# Substitutions in a minibinder against a bacterial GIY-YIG domain-containing protein

The target was a bacterial GIY-YIG domain-containing protein.

Target sequence: MSWFVYIVECCDETLYCGITCDIARRLNEHNGTLSGGAKYTASRRPVRLVASAEVESRAEAARIEARIKKLPKRKKLNFIASLKQI

Starting binder sequence: SDREALRRLVERVDRLQREMARNGPSAEVQGEALQALFDLRDVARKLGIPMSSRELYEAAVGFVKRIQAAAPGERERIAEEFAAALAARFLEQ

Here is the predicted structure of the unmutated complex.
């Protein structure tokens, strides 16, 4: 089972970072075509995927998510892009 | 050109929405349509045709909800309605 860290851009141009095993399903949850989204994104629909990275486990995804959440907005996308490049 | 890009994006959204009407709104096609709609908004802004977040939401999420609620025989008509609205908004100016 693959795990991903991802970043969506909300309609107000703010960013939301999360983890999932299925990015397409999670995006639909955020946008409300499936139940189970997040409060932050629900009030800022629609949202789009702007970055993602596959990681080795759920635990690694959670650690990386925590790091991304502490970064300023401009550094979040650069950090997740660096994960794709080994 | 930005005008040509706008036309291509409207046509891409149309194709994706008709695919969802025909085959059901799979998560993958929903994501593709959503990305195309955000790209459409960005190009339209460059051309002075602003697309509000409400219009974006209705074309992306509203469309899917209407397809999911509709009887199968009504889905193609819904897709035609949205295609006509996009063309009127972006291609007939």

All structures and effects on binding were computational predictions, not measurements.

## Step 1: p.Phe38Ile

In the starting design, which served as the first reference, binder Phe38 in helix 2 lay against target Pro46, Val47 and Arg48. Against the reference, the p.Phe38Ile variant lost heavily on predicted affinity. It could not be placed reliably on the target, suggesting that in this setting the smaller, branched side chain could not replace the ring's broad contact.

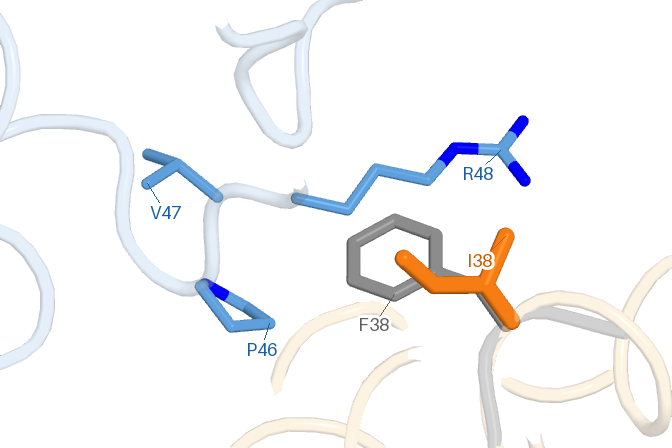
The p.Phe38Ile variant overlaid on the reference pose, with the old side chain gray, the new one orange, and target Pro46, Val47 and Arg48 blue. Dashes in these pictures mark polar contacts in a single prediction; only those that persist from model to model count as bonds in the text.

## Step 2: p.Gly31Met, p.Tyr57Val and p.Lys65Gln

Binder Gly31 in helix 2 grazed target Leu27; in helix 3, Tyr57 rested on target Arg45 and Pro46, and Lys65 skimmed target Gly32. The substitutions produced essentially unaltered predicted binding and were not kept. Met31 reached target Ala24 and Leu27, Val57 and Gln65 retained the earlier contacts, and binder Gln35 gained a hydrogen bond to the target Leu49 backbone. Gains and losses may have offset each other.

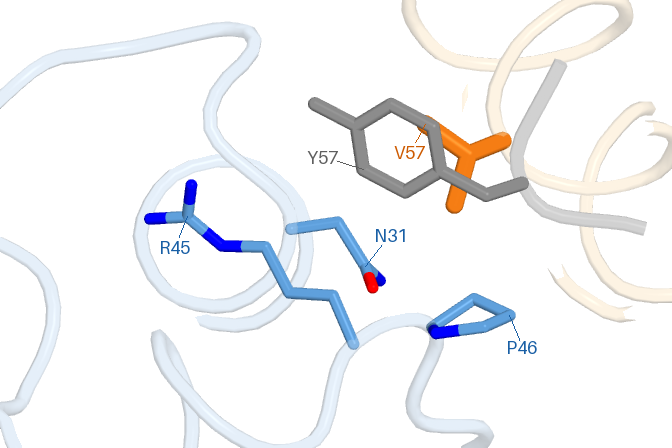
The p.Tyr57Val site with target Asn31, Arg45 and Pro46.

## Step 3: p.Gln68Arg

Binder Gln68 in helix 3 made marginal contact with target Thr33. The binding prediction for p.Gln68Arg was no appreciable change, and the reference stood. Arg68 hydrogen-bonded to the Thr33 backbone, the binder Ala27 backbone bonded to target Asn28, and binder Asp39 paired with target Arg48. These polar contacts may have only repaid the cost of displacing water.

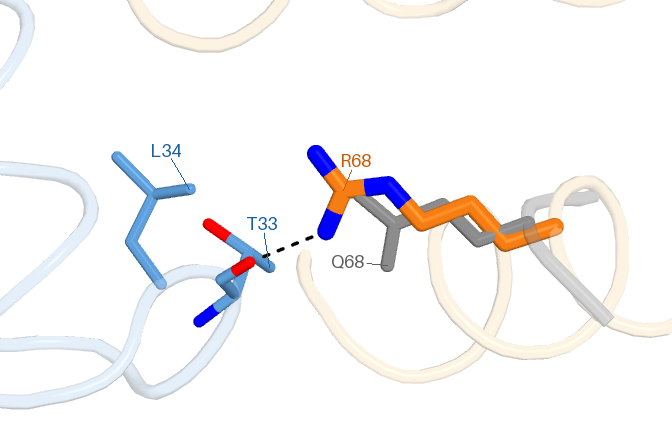
The p.Gln68Arg site with target Thr33 and Leu34.

## Step 4: p.Ile49Arg

Ile49, in a binder loop, had no persistent target contact. Against the reference, the p.Ile49Arg variant won on predicted affinity and became the new reference. Arg49 also lacked a stable partner, but binder Arg41 gained a salt bridge to target Glu9, and binder Ala60 met target Pro46. The benefit therefore appeared indirect.

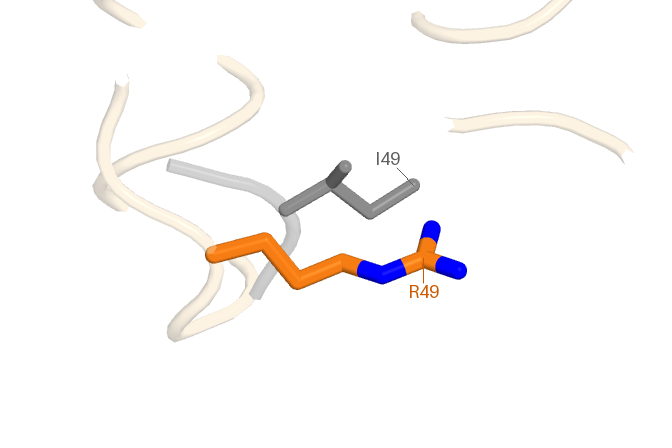
The p.Ile49Arg site, with no target residue near enough to be drawn.

## Step 5: p.Phe38Ile

With Arg49 now in the binder, Phe38 still covered target Pro46, Val47 and Arg48. Here p.Phe38Ile produced much weaker predicted binding and was discarded. No dependable pose emerged, so the loop substitution alone had apparently not made the ring dispensable.

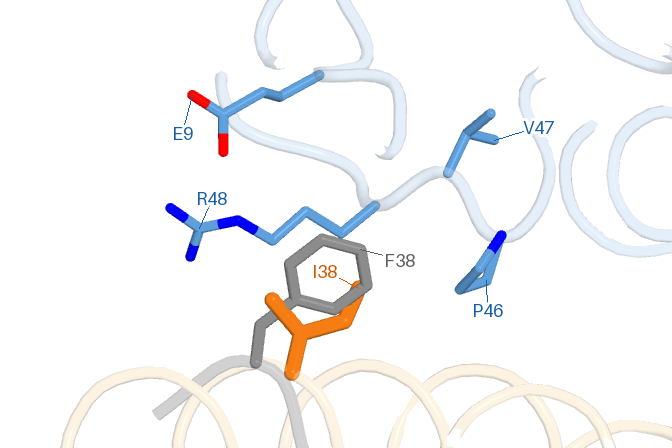
The p.Phe38Ile site with target Glu9, Pro46, Val47 and Arg48.

## Step 6: p.Ala27Thr, p.Leu34Asn and p.Leu56Tyr

Binder Ala27 and Leu34 in helix 2 contacted target Ala24 and Leu27, respectively, while Leu56 in helix 3 met target Pro46. The binding prediction for the combination was a large loss, and the reference was retained. The variant had no reliable pose. Polar asparagine may have spoiled a hydrophobic contact, or the larger residues may have crowded the interface, but these effects were not separated.

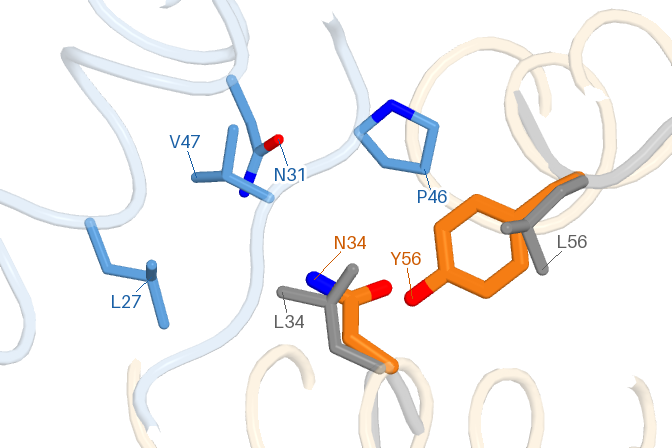
The p.Leu34Asn and p.Leu56Tyr sites overlaid on the reference pose, with target Leu27, Asn31, Pro46 and Val47.

## Step 7: p.Leu34Ile, p.Phe38Ile and p.Met51Glu

Binder Leu34 lay against target Leu27, and Phe38 against target Pro46, Val47 and Arg48; Met51, in a binder loop, had no lasting contact. Against the reference, the variant won on predicted affinity by a wide margin, and all three substitutions were carried forward.

The pose shifted, placing Ile34 on target Asn31 and Ile38 on target Pro46 and Arg48, while Glu51 remained unengaged. Binder Ala27 moved from target Ala24 to target Thr33 and Leu34, binder Gln30 exchanged its hydrogen bond to Thr33 for packing, and binder Arg41 lost its bridge to target Glu9. Since p.Phe38Ile alone had twice been unfavorable, one or both companion substitutions probably enabled an arrangement that suited isoleucine.

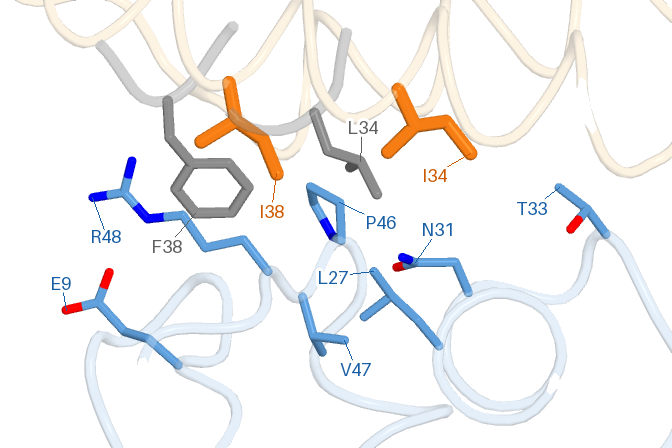
The p.Phe38Ile and p.Leu34Ile sites with target residues including Leu27, Asn31, Pro46 and Arg48.

## Step 8: p.Asp42Leu

Binder Asp42 in helix 2 formed a salt bridge with target Arg48. The p.Asp42Leu substitution produced much weaker modelled binding and was dropped. Leu42 still touched Arg48, and binder Arg41 no longer sat near that like charge. Neither change apparently made up for the missing charge pair.

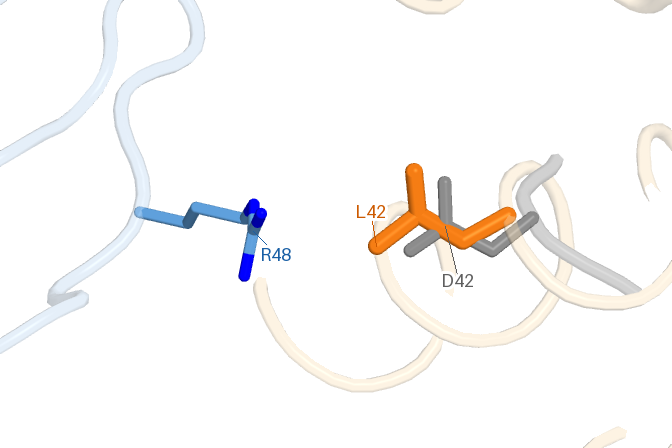
The p.Asp42Leu site with target Arg48.

## Step 9: p.Arg54Glu

Binder Arg54 in helix 3 hydrogen-bonded to the backbone of target Arg45. The binding prediction for p.Arg54Glu was a large loss, leaving the reference in place. The complex could not be modelled with confidence, plausibly because a carboxylate cannot take over arginine's role as a hydrogen-bond donor.

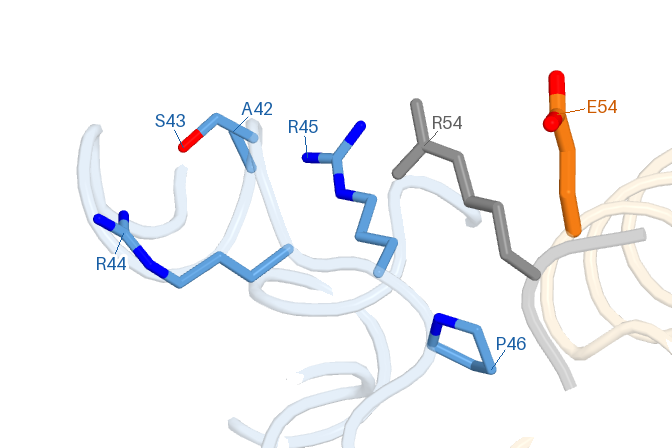
The p.Arg54Glu site with target Ala42 through Pro46.

## Step 10: p.Ile34Tyr, p.Gln35Arg and p.Tyr57Glu

Binder Ile34 touched target Asn31, and its neighbor Gln35 bonded to the target Val47 backbone and lay along Arg48. Binder Tyr57 bonded to the target Asn31 backbone and covered target Arg45 and Pro46. Against the reference, the variant lost heavily on predicted affinity and was set aside. Its placement was uncertain. Lost aromatic packing or repulsion between Arg35 and target Arg48 could have contributed.

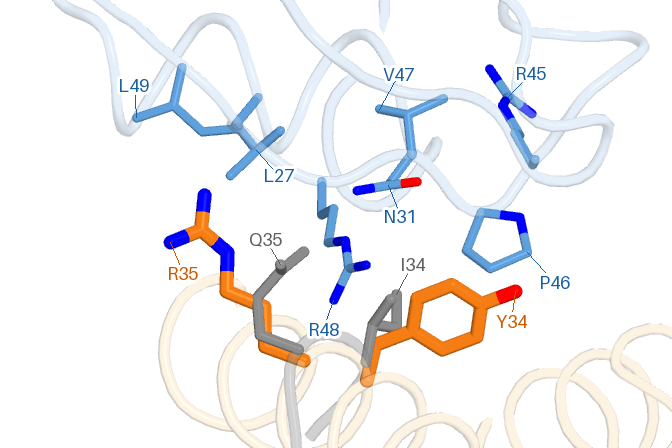
The p.Gln35Arg and p.Ile34Tyr sites overlaid on the reference pose, with target residues including Asn31, Val47 and Arg48.

## Step 11: p.Ile34Thr, p.Ile38Glu and p.Ser53Asp

Binder Ile34 contacted target Asn31, Ile38 met target Pro46 and Arg48, and Ser53 in helix 3 also abutted Pro46. The substitutions produced much weaker predicted binding and were not adopted. No credible pose was obtained, perhaps because two carboxylates were poorly suited to the nonpolar proline ring, although no single substitution could be blamed.

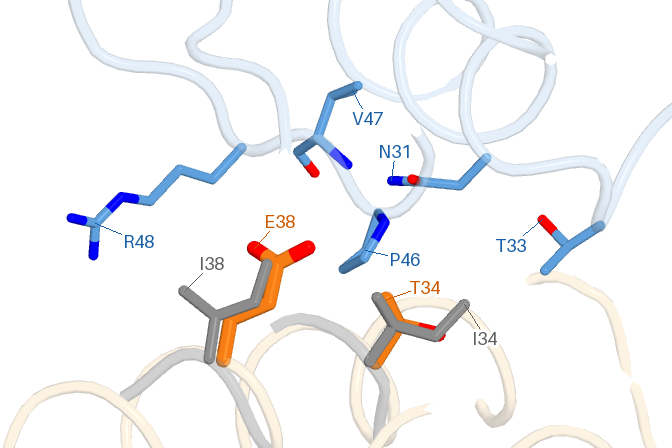
The p.Ile38Glu and p.Ile34Thr sites overlaid on the reference pose, with target residues including Asn31, Pro46 and Arg48.

## Step 12: p.Ser53Val

Binder Ser53, which sat against target Pro46, was next replaced alone. The binding prediction for p.Ser53Val was a large loss, so serine stayed. Val53 kept the Pro46 contact, and the contacts did not explain the decline. Added bulk or removal of the hydroxyl may have mattered.

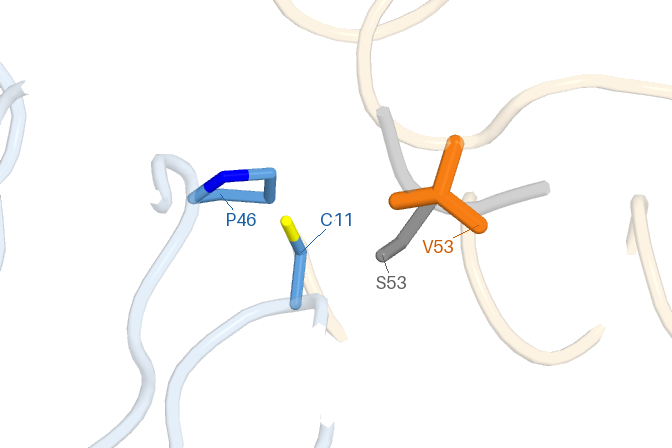
The p.Ser53Val site with target Cys11 and Pro46.

## Step 13: p.Gln17Ile, p.Asn23Thr and p.Ser53Asn

Binder Gln17 and Asn23 in helix 1 had no consistent target contacts, whereas Ser53 touched target Pro46. Against the reference, the variant lost substantially on computed affinity and was rejected. It lacked a dependable pose. Crowding at position 53 was a plausible cause, though effects from helix 1 could not be excluded.

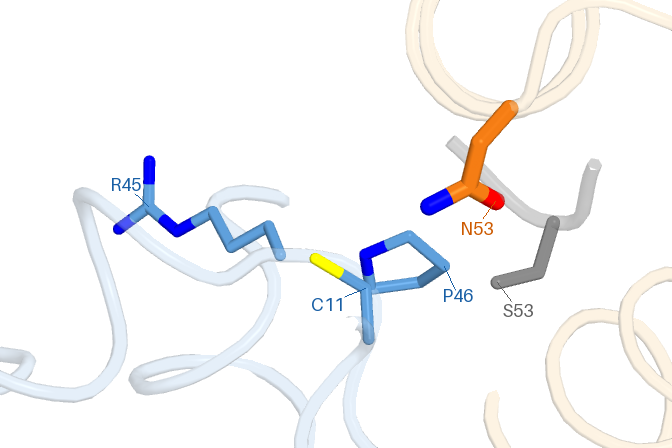
The p.Ser53Asn site with target Cys11, Arg45 and Pro46.

## Step 14: p.Ile38Gln

Binder Ile38 rested on target Pro46 and Arg48. The p.Ile38Gln substitution produced much weaker predicted binding and was not retained. Gln38 kept both contacts and added a hydrogen bond to the target Val47 backbone, but binder Arg45 lost its salt bridge to target Glu13. The new bond probably could not offset that loss and the burial of a polar amide.

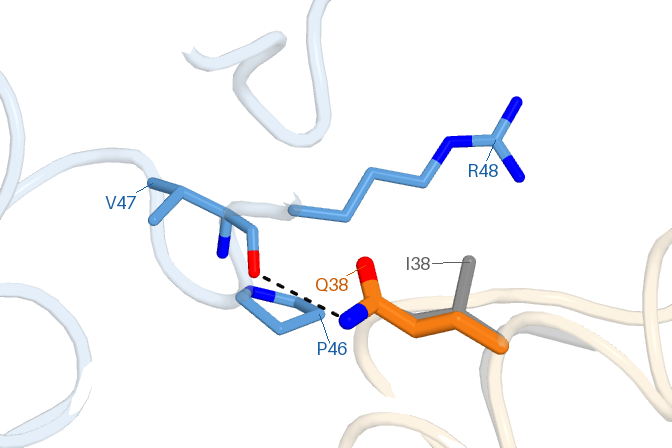
The p.Ile38Gln site with target Pro46, Val47 and Arg48.

## Step 15: p.Ser53Thr

This substitution added a methyl group to binder Ser53, beside target Pro46. The binding prediction for p.Ser53Thr was a loss, and the reference stood. Thr53 touched target Cys11 and Pro46, and binder Asp39 paired with target Arg48, but binder Arg54 lost its bond to the target Arg45 backbone. The milder penalty than with valine suggested that the hydroxyl helped while branching was unwelcome.

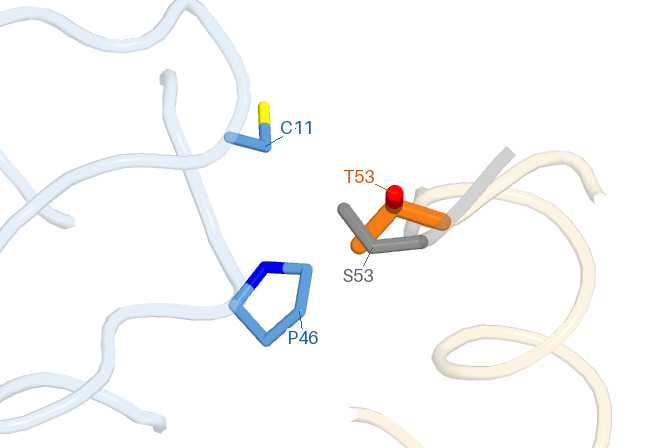
The p.Ser53Thr site with target Cys11 and Pro46.

## Step 16: p.Ile38Trp

Binder Ile38, in contact with target Pro46 and Arg48, was exchanged for a large aromatic residue. Against the reference, the p.Ile38Trp variant lost on predicted affinity and was not kept. Trp38 spread across target Cys10, Cys11, Pro46, Val47 and Arg48 and hydrogen-bonded to the Val47 backbone. These broader contacts did not explain the loss, though the indole may have fitted with strain.

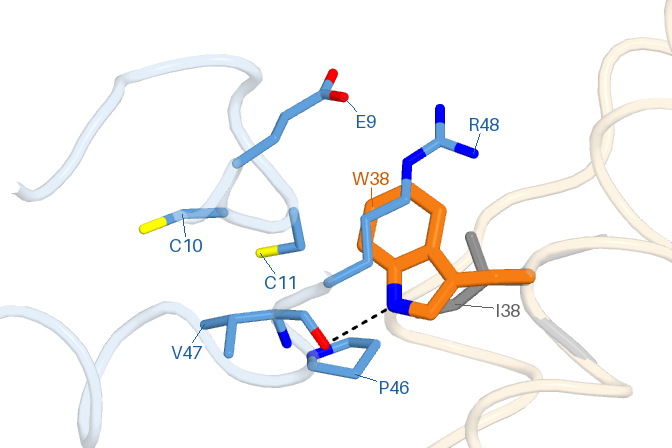
The p.Ile38Trp site with target Glu9 through Cys11 and Pro46 through Arg48.

## Step 17: p.Ile38Leu, p.Arg45Gln and p.Arg54Tyr

Binder Ile38 met target Pro46 and Arg48, binder Arg45 in helix 2 paired with target Glu13, and binder Arg54 bonded to the target Arg45 backbone. The substitutions produced much weaker modelled binding and were discarded. In a shifted pose, Leu38 kept only Pro46, Gln45 had no stable partner, and Tyr54 merely brushed target Arg45 and Pro46. Binder Ile34 also left target Asn31. Removal of both arginine anchors probably contributed, though none of the substitutions was tested alone.

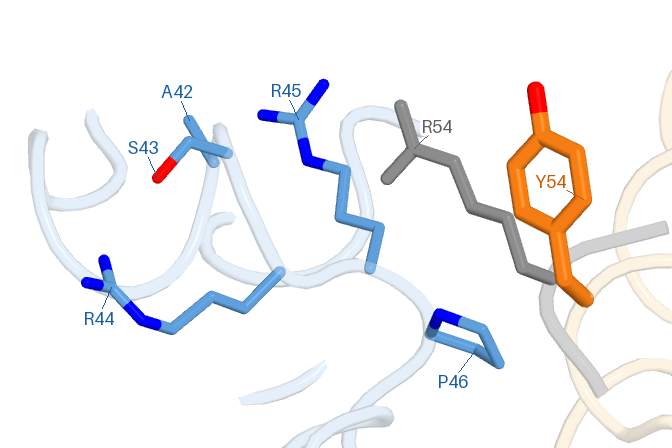
The p.Arg54Tyr site with target Ala42 through Pro46.

## Step 18: p.Glu28Phe

Binder Glu28 in helix 2 scarcely reached target Asn28. The binding prediction for p.Glu28Phe was essentially no change, and the reference was kept. Phe28 remained just as peripheral, which probably explained the tolerance; a new salt bridge between binder Asp39 and target Arg48 brought no evident benefit.

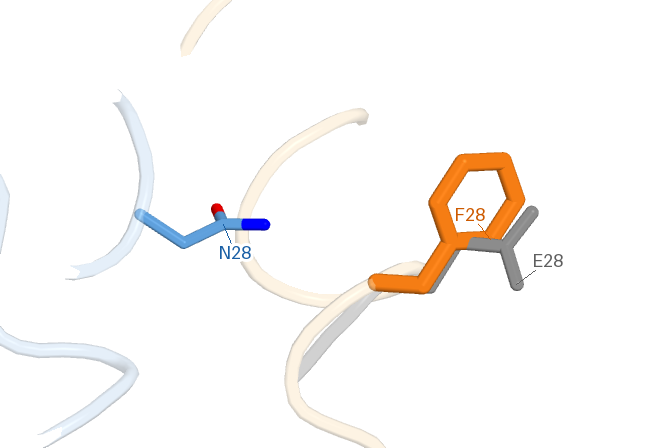
The p.Glu28Phe site with target Asn28.

## Step 19: p.Ile34Trp, p.Ile38Trp and p.Ser53Trp

Binder Ile34 contacted target Asn31, Ile38 met target Pro46 and Arg48, and Ser53 adjoined Pro46. Against the reference, the triple tryptophan variant lost heavily on predicted affinity and was not adopted.

Trp34 hydrogen-bonded to target Asn28 and touched Asn31, Thr33 and Pro46, Trp38 repeated its contacts from step 16, and Trp53 stayed on Pro46. The pose shifted, drawing binder Ala27 and Gln30 away from the target Thr33 loop toward target Ala24 and Asn28. The combined bulk probably displaced helix 2 from a better fit.

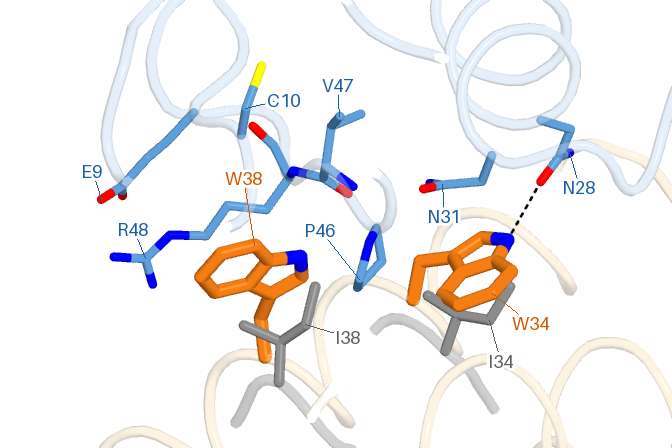
The p.Ile38Trp and p.Ile34Trp sites with target residues including Cys10, Asn28, Asn31, Pro46 and Arg48.

## The final design and the target's preferences

The best design came from step 7 and carried p.Leu34Ile, p.Phe38Ile, p.Ile49Arg and p.Met51Glu. Its predicted binding was far better than that of the starting design, and its interface was modelled with confidence.

Final binder sequence: SDREALRRLVERVDRLQREMARNGPSAEVQGEAIQALIDLRDVARKLGRPESSRELYEAAVGFVKRIQAAAPGERERIAEEFAAALAARFLEQ

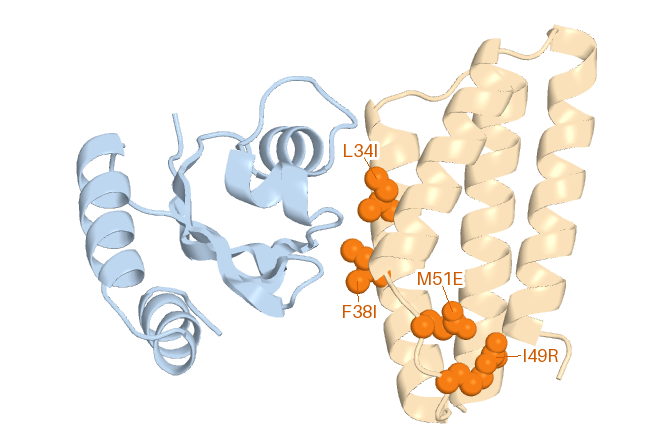
The final complex, with the target pale blue, the binder pale orange, and side chains that differ from the start as orange spheres.

The predictions favored a close fit of binder helices 2 and 3 around target Arg45 through Arg48. At binder position 38, compact, nonpolar isoleucine outperformed glutamine and tryptophan, but it replaced phenylalanine successfully only alongside Ile34 and Glu51. Position 53 favored small serine against target Pro46. Binder Tyr57 covered target Arg45 and Pro46, although valine was tolerated there in an early combination. Binder Ala27, Gln30 and Ile34 extended the packing to target Asn31, Thr33 and Leu34.

Around this core, the predictions favored an acid at binder position 42 facing target Arg48, and arginine at 54 as a donor to the target backbone. Less direct evidence supported a base at binder position 45 facing target Glu13, and Gln35 bonding to the target Val47 backbone. Binder Arg49 appeared to help indirectly, while peripheral positions 28 and 68 accepted substitution without gain.

The changes to avoid, by these predictions, were enlarging position 53, placing polar or oversized residues at 38, and removing the charged anchors. Extra contacts alone were a poor guide to predicted affinity.